Client: The target is a DUF2493 domain-containing protein from Actinomycetes: MPNVIARRADEEGPVKAASRLRPSHVLLVTGARSWNNEAYMRASFRDTWQAWGPSNVTHPLLLSGHCPADRLGRGADAMAEKLWELAGFEVFPVPADWKAHGRRAGFVRNQQMVDVVVSLRARGSVVRCLAYLDLCRKPACFQRANEQLMPQLAGHFSHGTVDCRAAAVRAGLETLDVVSPSLVPV

The starting nanobody, numbered sequentially along its chain, is: EVQLVESGGGVVQPGRSLRLSCAASGFTLSSYAMHWVRQAPGKGLEWIGNISIRGSTRYNPSLKSLVTISRDDSTNTLYLQMNSLRAEDTAIYYCARPNLGDIFADMGPSFFDSWGKGTLVTVSS

Consultant: Every structure and binding effect here is a computed prediction, presumably a reasonable guess but not a measurement.

Client: Identify the impact of R58D+F111V on binding strength. The binder's Arg58, in CDR2, lies against target Lys82 and forms a salt bridge with Glu85; its Phe111, in CDR3, grazes target Leu86 and Ala87.

Consultant: Predicted binding strength decreases, and no reliable pose emerges. Aspartate may repel target Glu85, though either edit could be responsible.

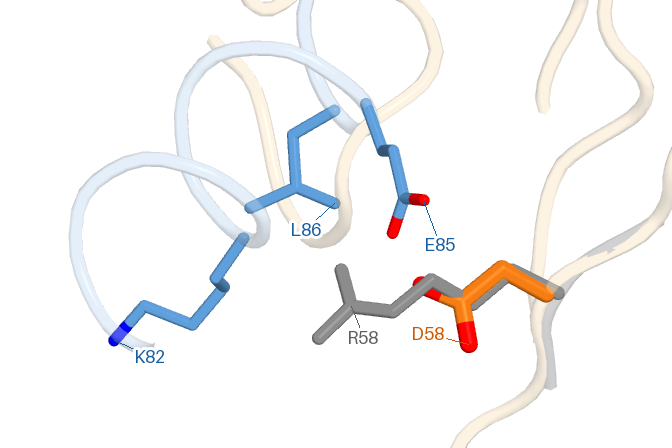
R58D overlaid on the earlier pose, with the old side chain gray, the new one orange, and target Lys82, Glu85 and Leu86 blue. Each close-up shows one of several predicted models, with close polar atoms joined by dashes; the description keeps to bonds found in a majority of the models.

Client: Summarise the consequence of F104M. In CDR3, Phe104 nestles among target Phe45, Trp49, Trp84, Ala87 and Phe89, and it makes a backbone hydrogen bond with target Arg42.

Consultant: Reduced binding is predicted, with no dependable pose. Flexible methionine probably fills this aromatic pocket less well than a flat ring.

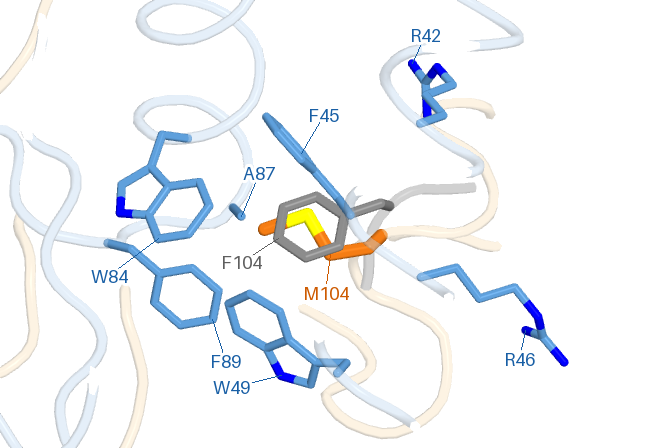
F104M among target Phe45, Trp49, Trp84 and Phe89.

Client: Does F104V, replacing that same pocket-bound ring, weaken binding?

Consultant: Yes, in the prediction it does. The binder's placement is uncertain, but valine is probably too short to fill the pocket.

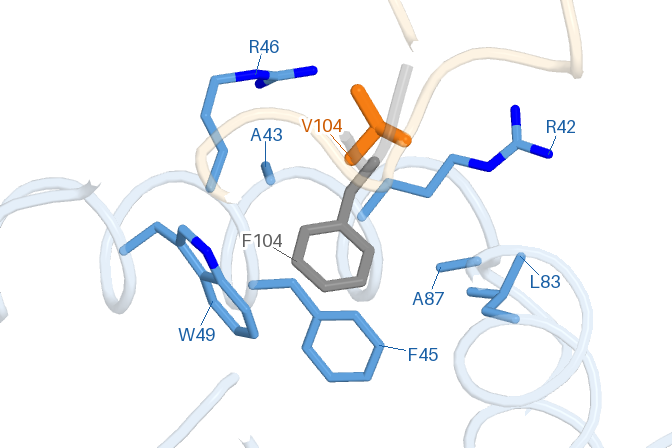
F104V near target Phe45, Trp49 and Ala87.

Client: Is the R58Q+F104I variant worse than the incumbent, still the starting design? It replaces both target Glu85's salt-bridge partner and the ring in the pocket.

Consultant: Yes, it is modelled as worse, without a settled pose. Losing the charge, the ring or both could explain that.

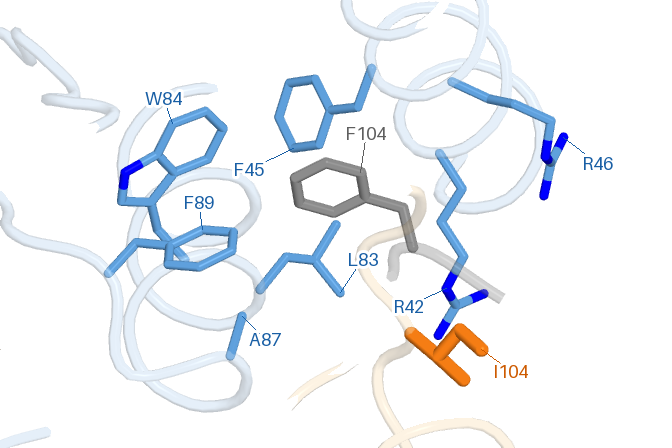
F104I among target Phe45, Trp84 and Phe89.

Client: What is the impact of I53F? Ile53, in CDR2, only brushes target Gly88.

Consultant: Computed binding strength is about the same, so Ile53 stays. The new ring rests against target Phe89, apparently adding little.

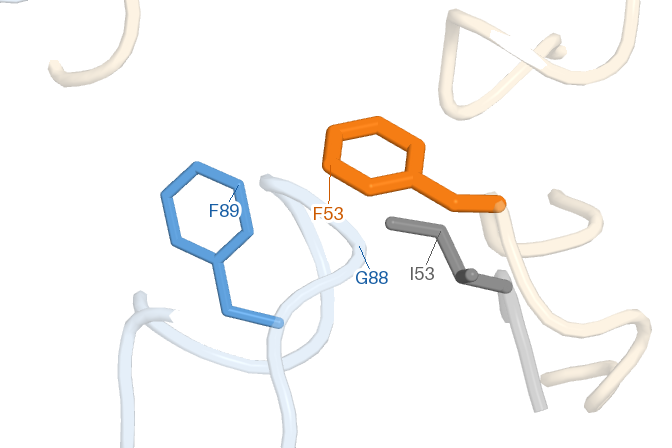
I53F beside target Gly88 and Phe89.

Client: Summarise the consequence of R58Q alone, replacing the arginine that meets target Lys82 and Glu85.

Consultant: Reduced binding is expected. There is no trustworthy pose, but neutral glutamine cannot form a salt bridge with target Glu85, which suggests the positive charge matters.

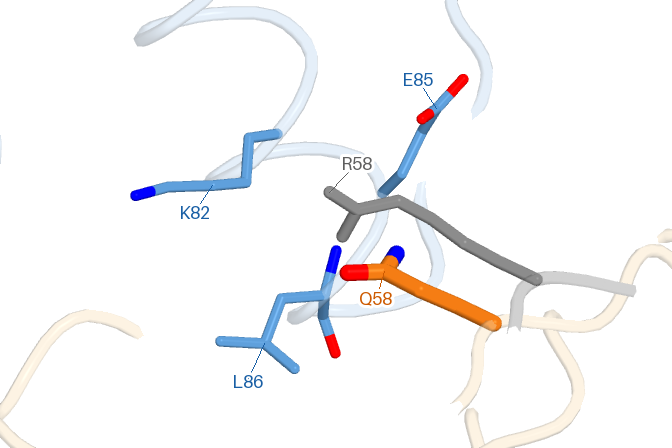
R58Q near target Lys82, Glu85 and Leu86.

Client: Does D106E weaken binding? Asp106, in CDR3, forms a salt bridge with target Arg42 and sits near target Glu38.

Consultant: No, it strengthens predicted binding and is carried forward. Glu106 lies against target Arg42, with neither the salt bridge nor the close approach to Glu38. Relief of like-charge repulsion may outweigh the lost pairing.

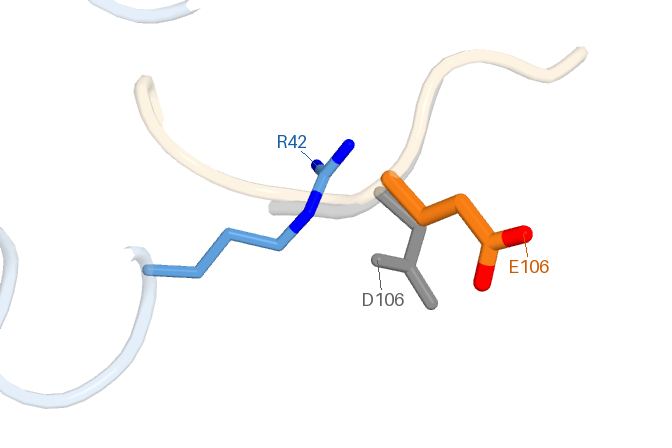
D106E beside target Arg42.

Client: Is the I103Y+F104L variant worse than the new incumbent? In CDR3, Ile103 touches target Trp49 and Phe89, while the binder's Phe104 occupies the aromatic pocket.

Consultant: Yes, it is predicted to be far worse, and no clear pose forms. Leucine lacks the ring and tyrosine may crowd the pocket's rim, but their effects cannot be separated.

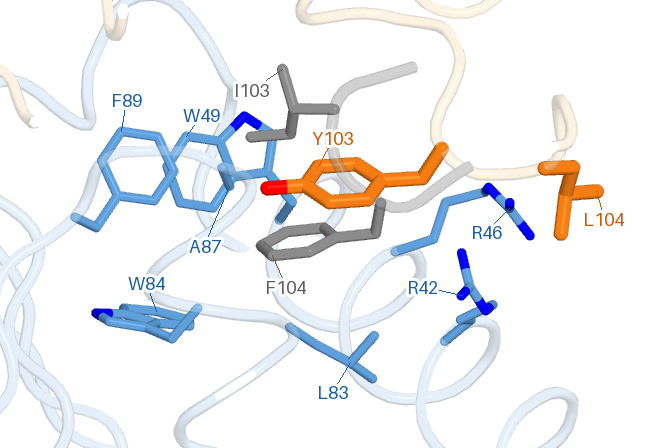
I103Y+F104L overlaid on the earlier pose, near target Trp49, Trp84 and Phe89.

Client: Identify the impact of S52G+I103P. Ser52, in CDR2, skims target Gly88, and the binder's Ile103 leans on target Trp49 and Phe89.

Consultant: Modelled binding strength increases greatly, and both edits join the incumbent. Gly52 and Pro103 keep those same contacts. The binder's Leu100 and Gly101 gain backbone hydrogen bonds to target Trp49 and Gln50, respectively. Its Asn50 gains one to the backbone of target Leu86, while its Met107 loses contact with that leucine. Proline may brace CDR3 and glycine may let CDR2 settle, but neither can be credited alone.

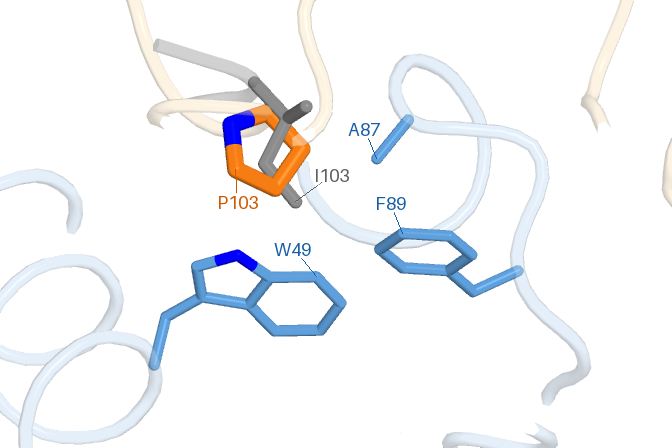
I103P beside target Trp49, Ala87 and Phe89.

Client: Summarise the consequence of R54L+R58Q. In CDR2, Arg54 touches target His59 and forms a salt bridge with Glu90. The binder's Arg58 now lies against target Glu85 and hydrogen-bonds to the backbone of Phe89.

Consultant: Reduced binding is predicted. Leu54 and Gln58 still touch target Glu90 and Glu85, respectively, but the salt bridge, hydrogen bond and His59 contact disappear. This acidic patch probably prefers positive partners.

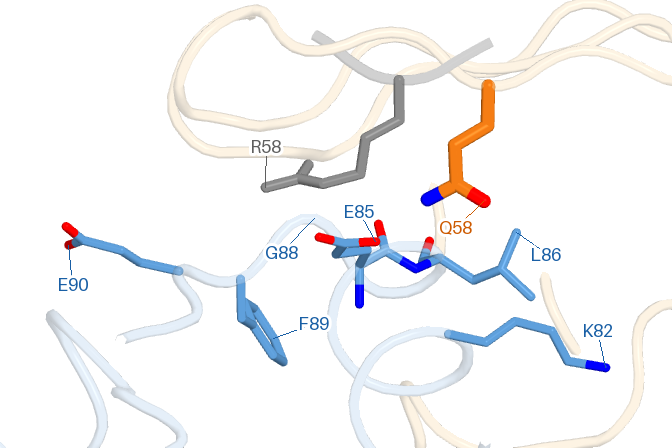
R58Q near target Glu85, Phe89 and Glu90.

Client: Does F104M weaken binding in the present incumbent, where Phe104 fills the same aromatic pocket?

Consultant: Yes, the computed loss is large, and no reliable pose remains. The nearby CDR3 edits apparently do not make methionine a substitute for the ring.

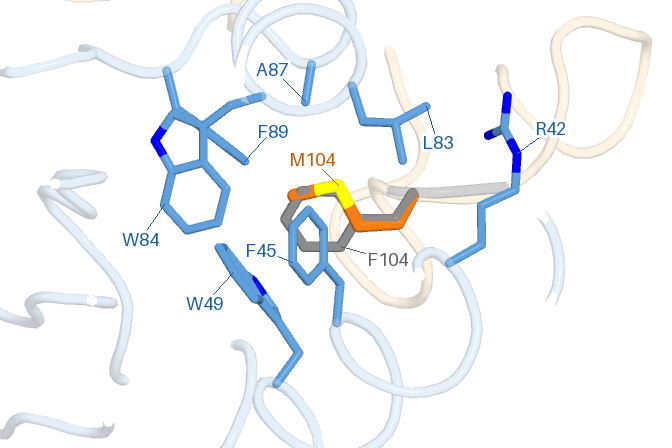
F104M among target Phe45, Trp49, Leu83 and Trp84.

Client: Is the F104N variant, which gives that pocket an amide instead of the ring, worse than the incumbent?

Consultant: Yes, it is expected to bind far worse. Its placement is unresolved, but burying a small polar group among hydrophobic walls is probably costly.

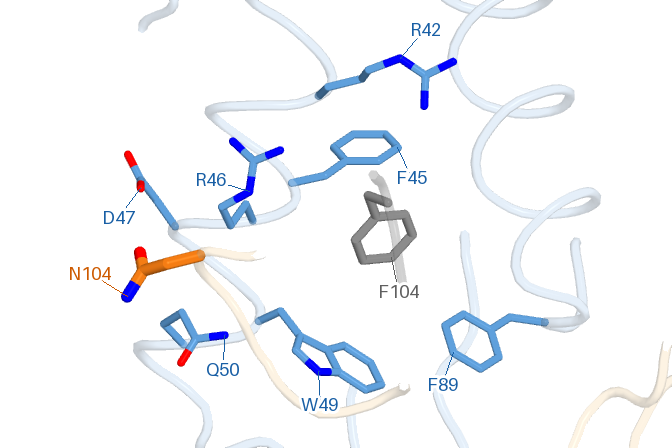
F104N overlaid on the earlier pose, near target Phe45, Trp49 and Phe89.

Client: What is the impact of E106D? The binder's Glu106 currently rests against target Arg42.

Consultant: Predicted binding strength decreases. Asp106 regains the salt bridge with target Arg42 but again approaches Glu38. The binder's His35 gains a hydrogen bond to the backbone of target Leu86, while its Asp102 loses contact with target Arg46. Both directions of this swap fit the idea that repulsion outweighs the bridge.

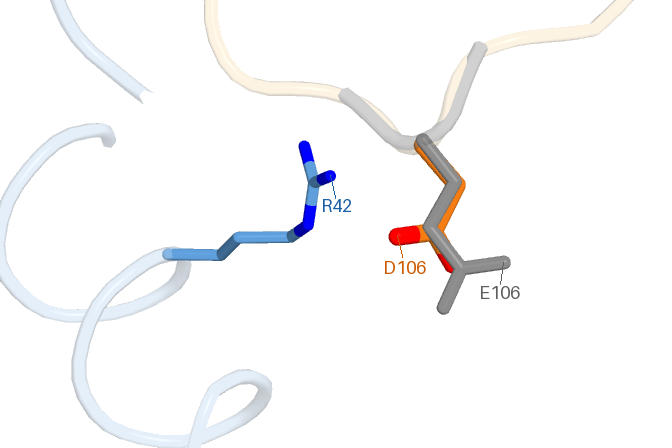
E106D beside target Arg42.

Client: Summarise the consequence of F104P, at the residue that fills the pocket and makes the backbone hydrogen bond with target Arg42.

Consultant: Greatly reduced binding is predicted, and the pose shifts. Pro104 touches the four aromatic walls but loses target Ala87 and the Arg42 bond. Its neighbours gain contacts, while others go, including the bond from the binder's Gly101 to target Gln50. Proline probably distorts the loop and underfills the pocket.

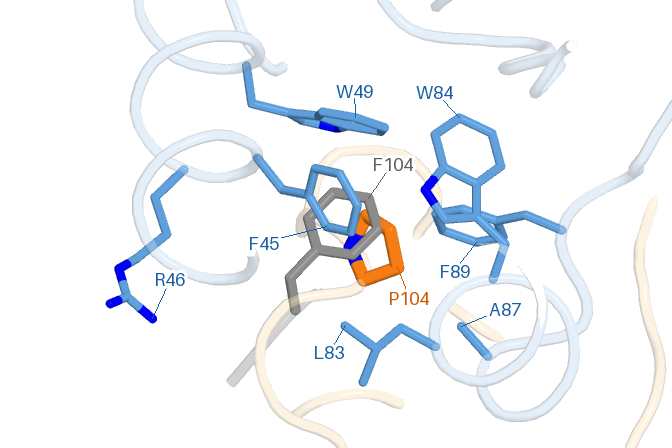
F104P among target Phe45, Trp49, Trp84 and Phe89.

Client: Does I53W weaken binding? The binder's Ile53 still makes only glancing contact with target Gly88.

Consultant: No, modelled binding looks essentially unaffected, so the incumbent stands. Trp53 reaches target Thr58, Pro60 and Phe89 and makes a backbone-to-backbone hydrogen bond with Gly88. The contacts do not explain why no gain follows.

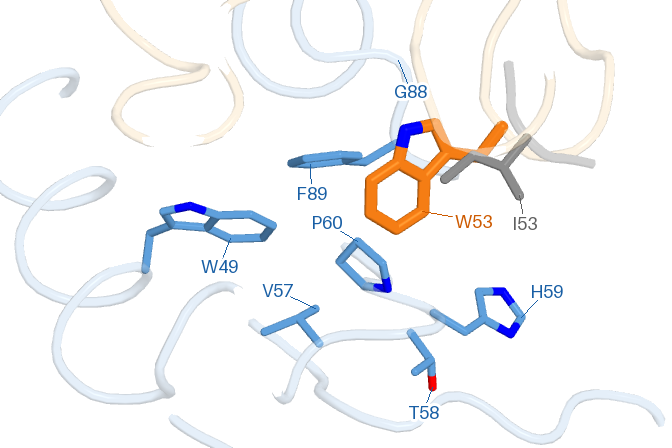
I53W near target Thr58, Pro60, Gly88 and Phe89.

Client: Is the F104R variant worse than the incumbent? Arginine replaces the ring held among target Phe45, Trp49, Trp84, Ala87 and Phe89.

Consultant: Yes, it is computed to be far worse, and the binder cannot be placed with confidence. This hydrophobic pocket probably offers nothing to offset a buried charge.

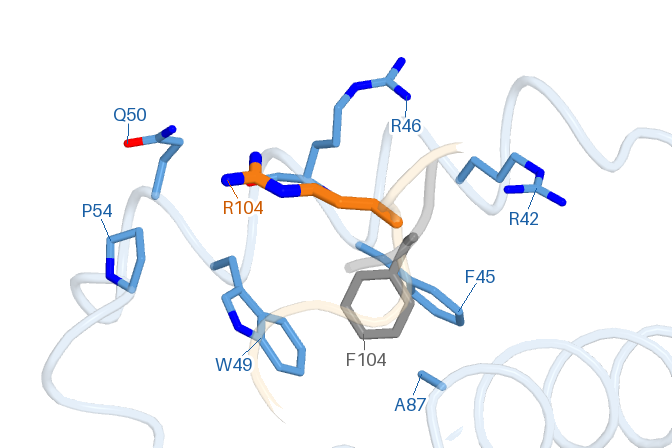
F104R near target Arg42, Phe45, Arg46 and Trp49.

Client: Identify the impact of L100N+G101D. These CDR3 residues make backbone hydrogen bonds with target Trp49 and Gln50, and the binder's Leu100 also touches target Phe89.

Consultant: Predicted binding strength is roughly unchanged, and the variant is not kept. The Phe89 contact goes but both hydrogen bonds persist, suggesting that backbone placement matters more here than the side chains.

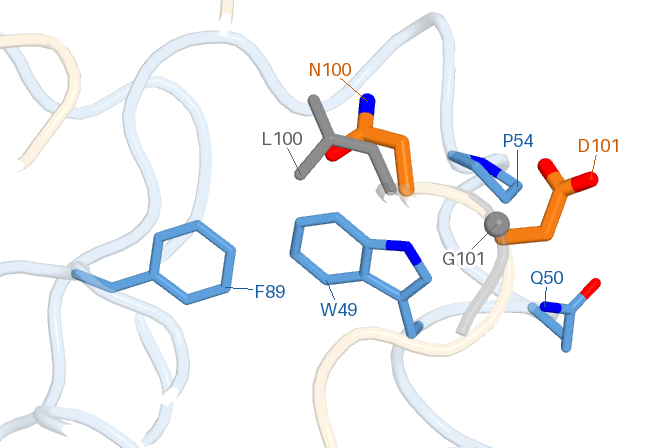
L100N+G101D near target Trp49, Gln50, Pro54 and Phe89.

Client: Summarise the consequence of A33G. Ala33, in CDR1, sits against target Gly88.

Consultant: Greatly enhanced binding is predicted, and this variant becomes the incumbent. Gly33 only grazes target Gly88. The binder's His35 gains a hydrogen bond to the backbone of target Leu86, its Asn50 trades such a bond for packing against that leucine, and its Phe104 now reaches target Leu83. The binder's Arg54 and Asp102 stop packing against target His59 and Arg46, respectively. Removing the methyl group may let the binder seat more deeply.

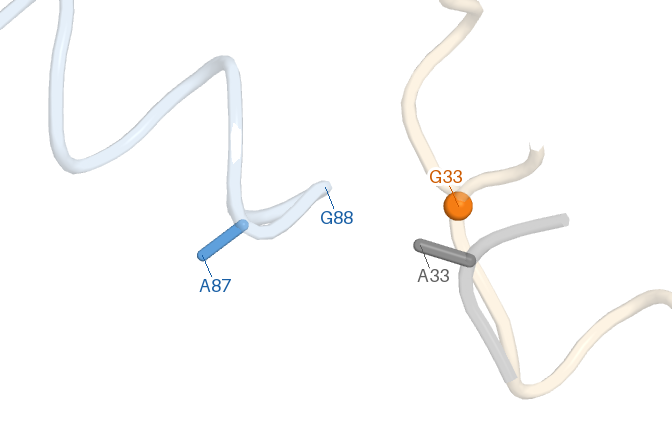
A33G beside target Ala87 and Gly88.

Client: Which design is best overall?

Consultant: The one carrying A33G+S52G+I103P+D106E, predicted to bind far better than the start and with a confidently modelled interface: EVQLVESGGGVVQPGRSLRLSCAASGFTLSSYGMHWVRQAPGKGLEWIGNIGIRGSTRYNPSLKSLVTISRDDSTNTLYLQMNSLRAEDTAIYYCARPNLGDPFAEMGPSFFDSWGKGTLVTVSS

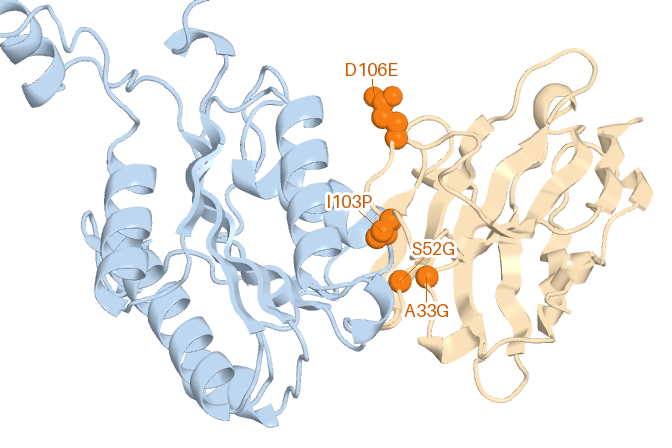
The whole final complex, with the target pale blue, the binder pale orange, and the side chains that differ from the start as orange spheres.

Client: What does this target want from a binder?

Consultant: Above all, the predictions favor phenylalanine at binder position 104, filling the pocket of target Phe45, Trp49, Leu83, Trp84, Ala87 and Phe89. Every variant that replaces it fares worse, so aliphatic, polar and charged side chains and proline are best avoided there; other aromatic rings are untested.

They also favor arginine at binder position 58, facing target Glu85, and probably at 54, facing target Glu90, although that position is never edited alone. At binder position 106, glutamate is preferred to aspartate, which comes close to target Glu38.

Beside target Gly88, the predictions favor glycine at binder position 33, along with the binder's Gly52 and Pro103 as a pair. Larger rings at binder position 53 bring no predicted gain, and positions 100 and 101 appear to contribute mainly through backbone hydrogen bonds, leaving some freedom in their side chains.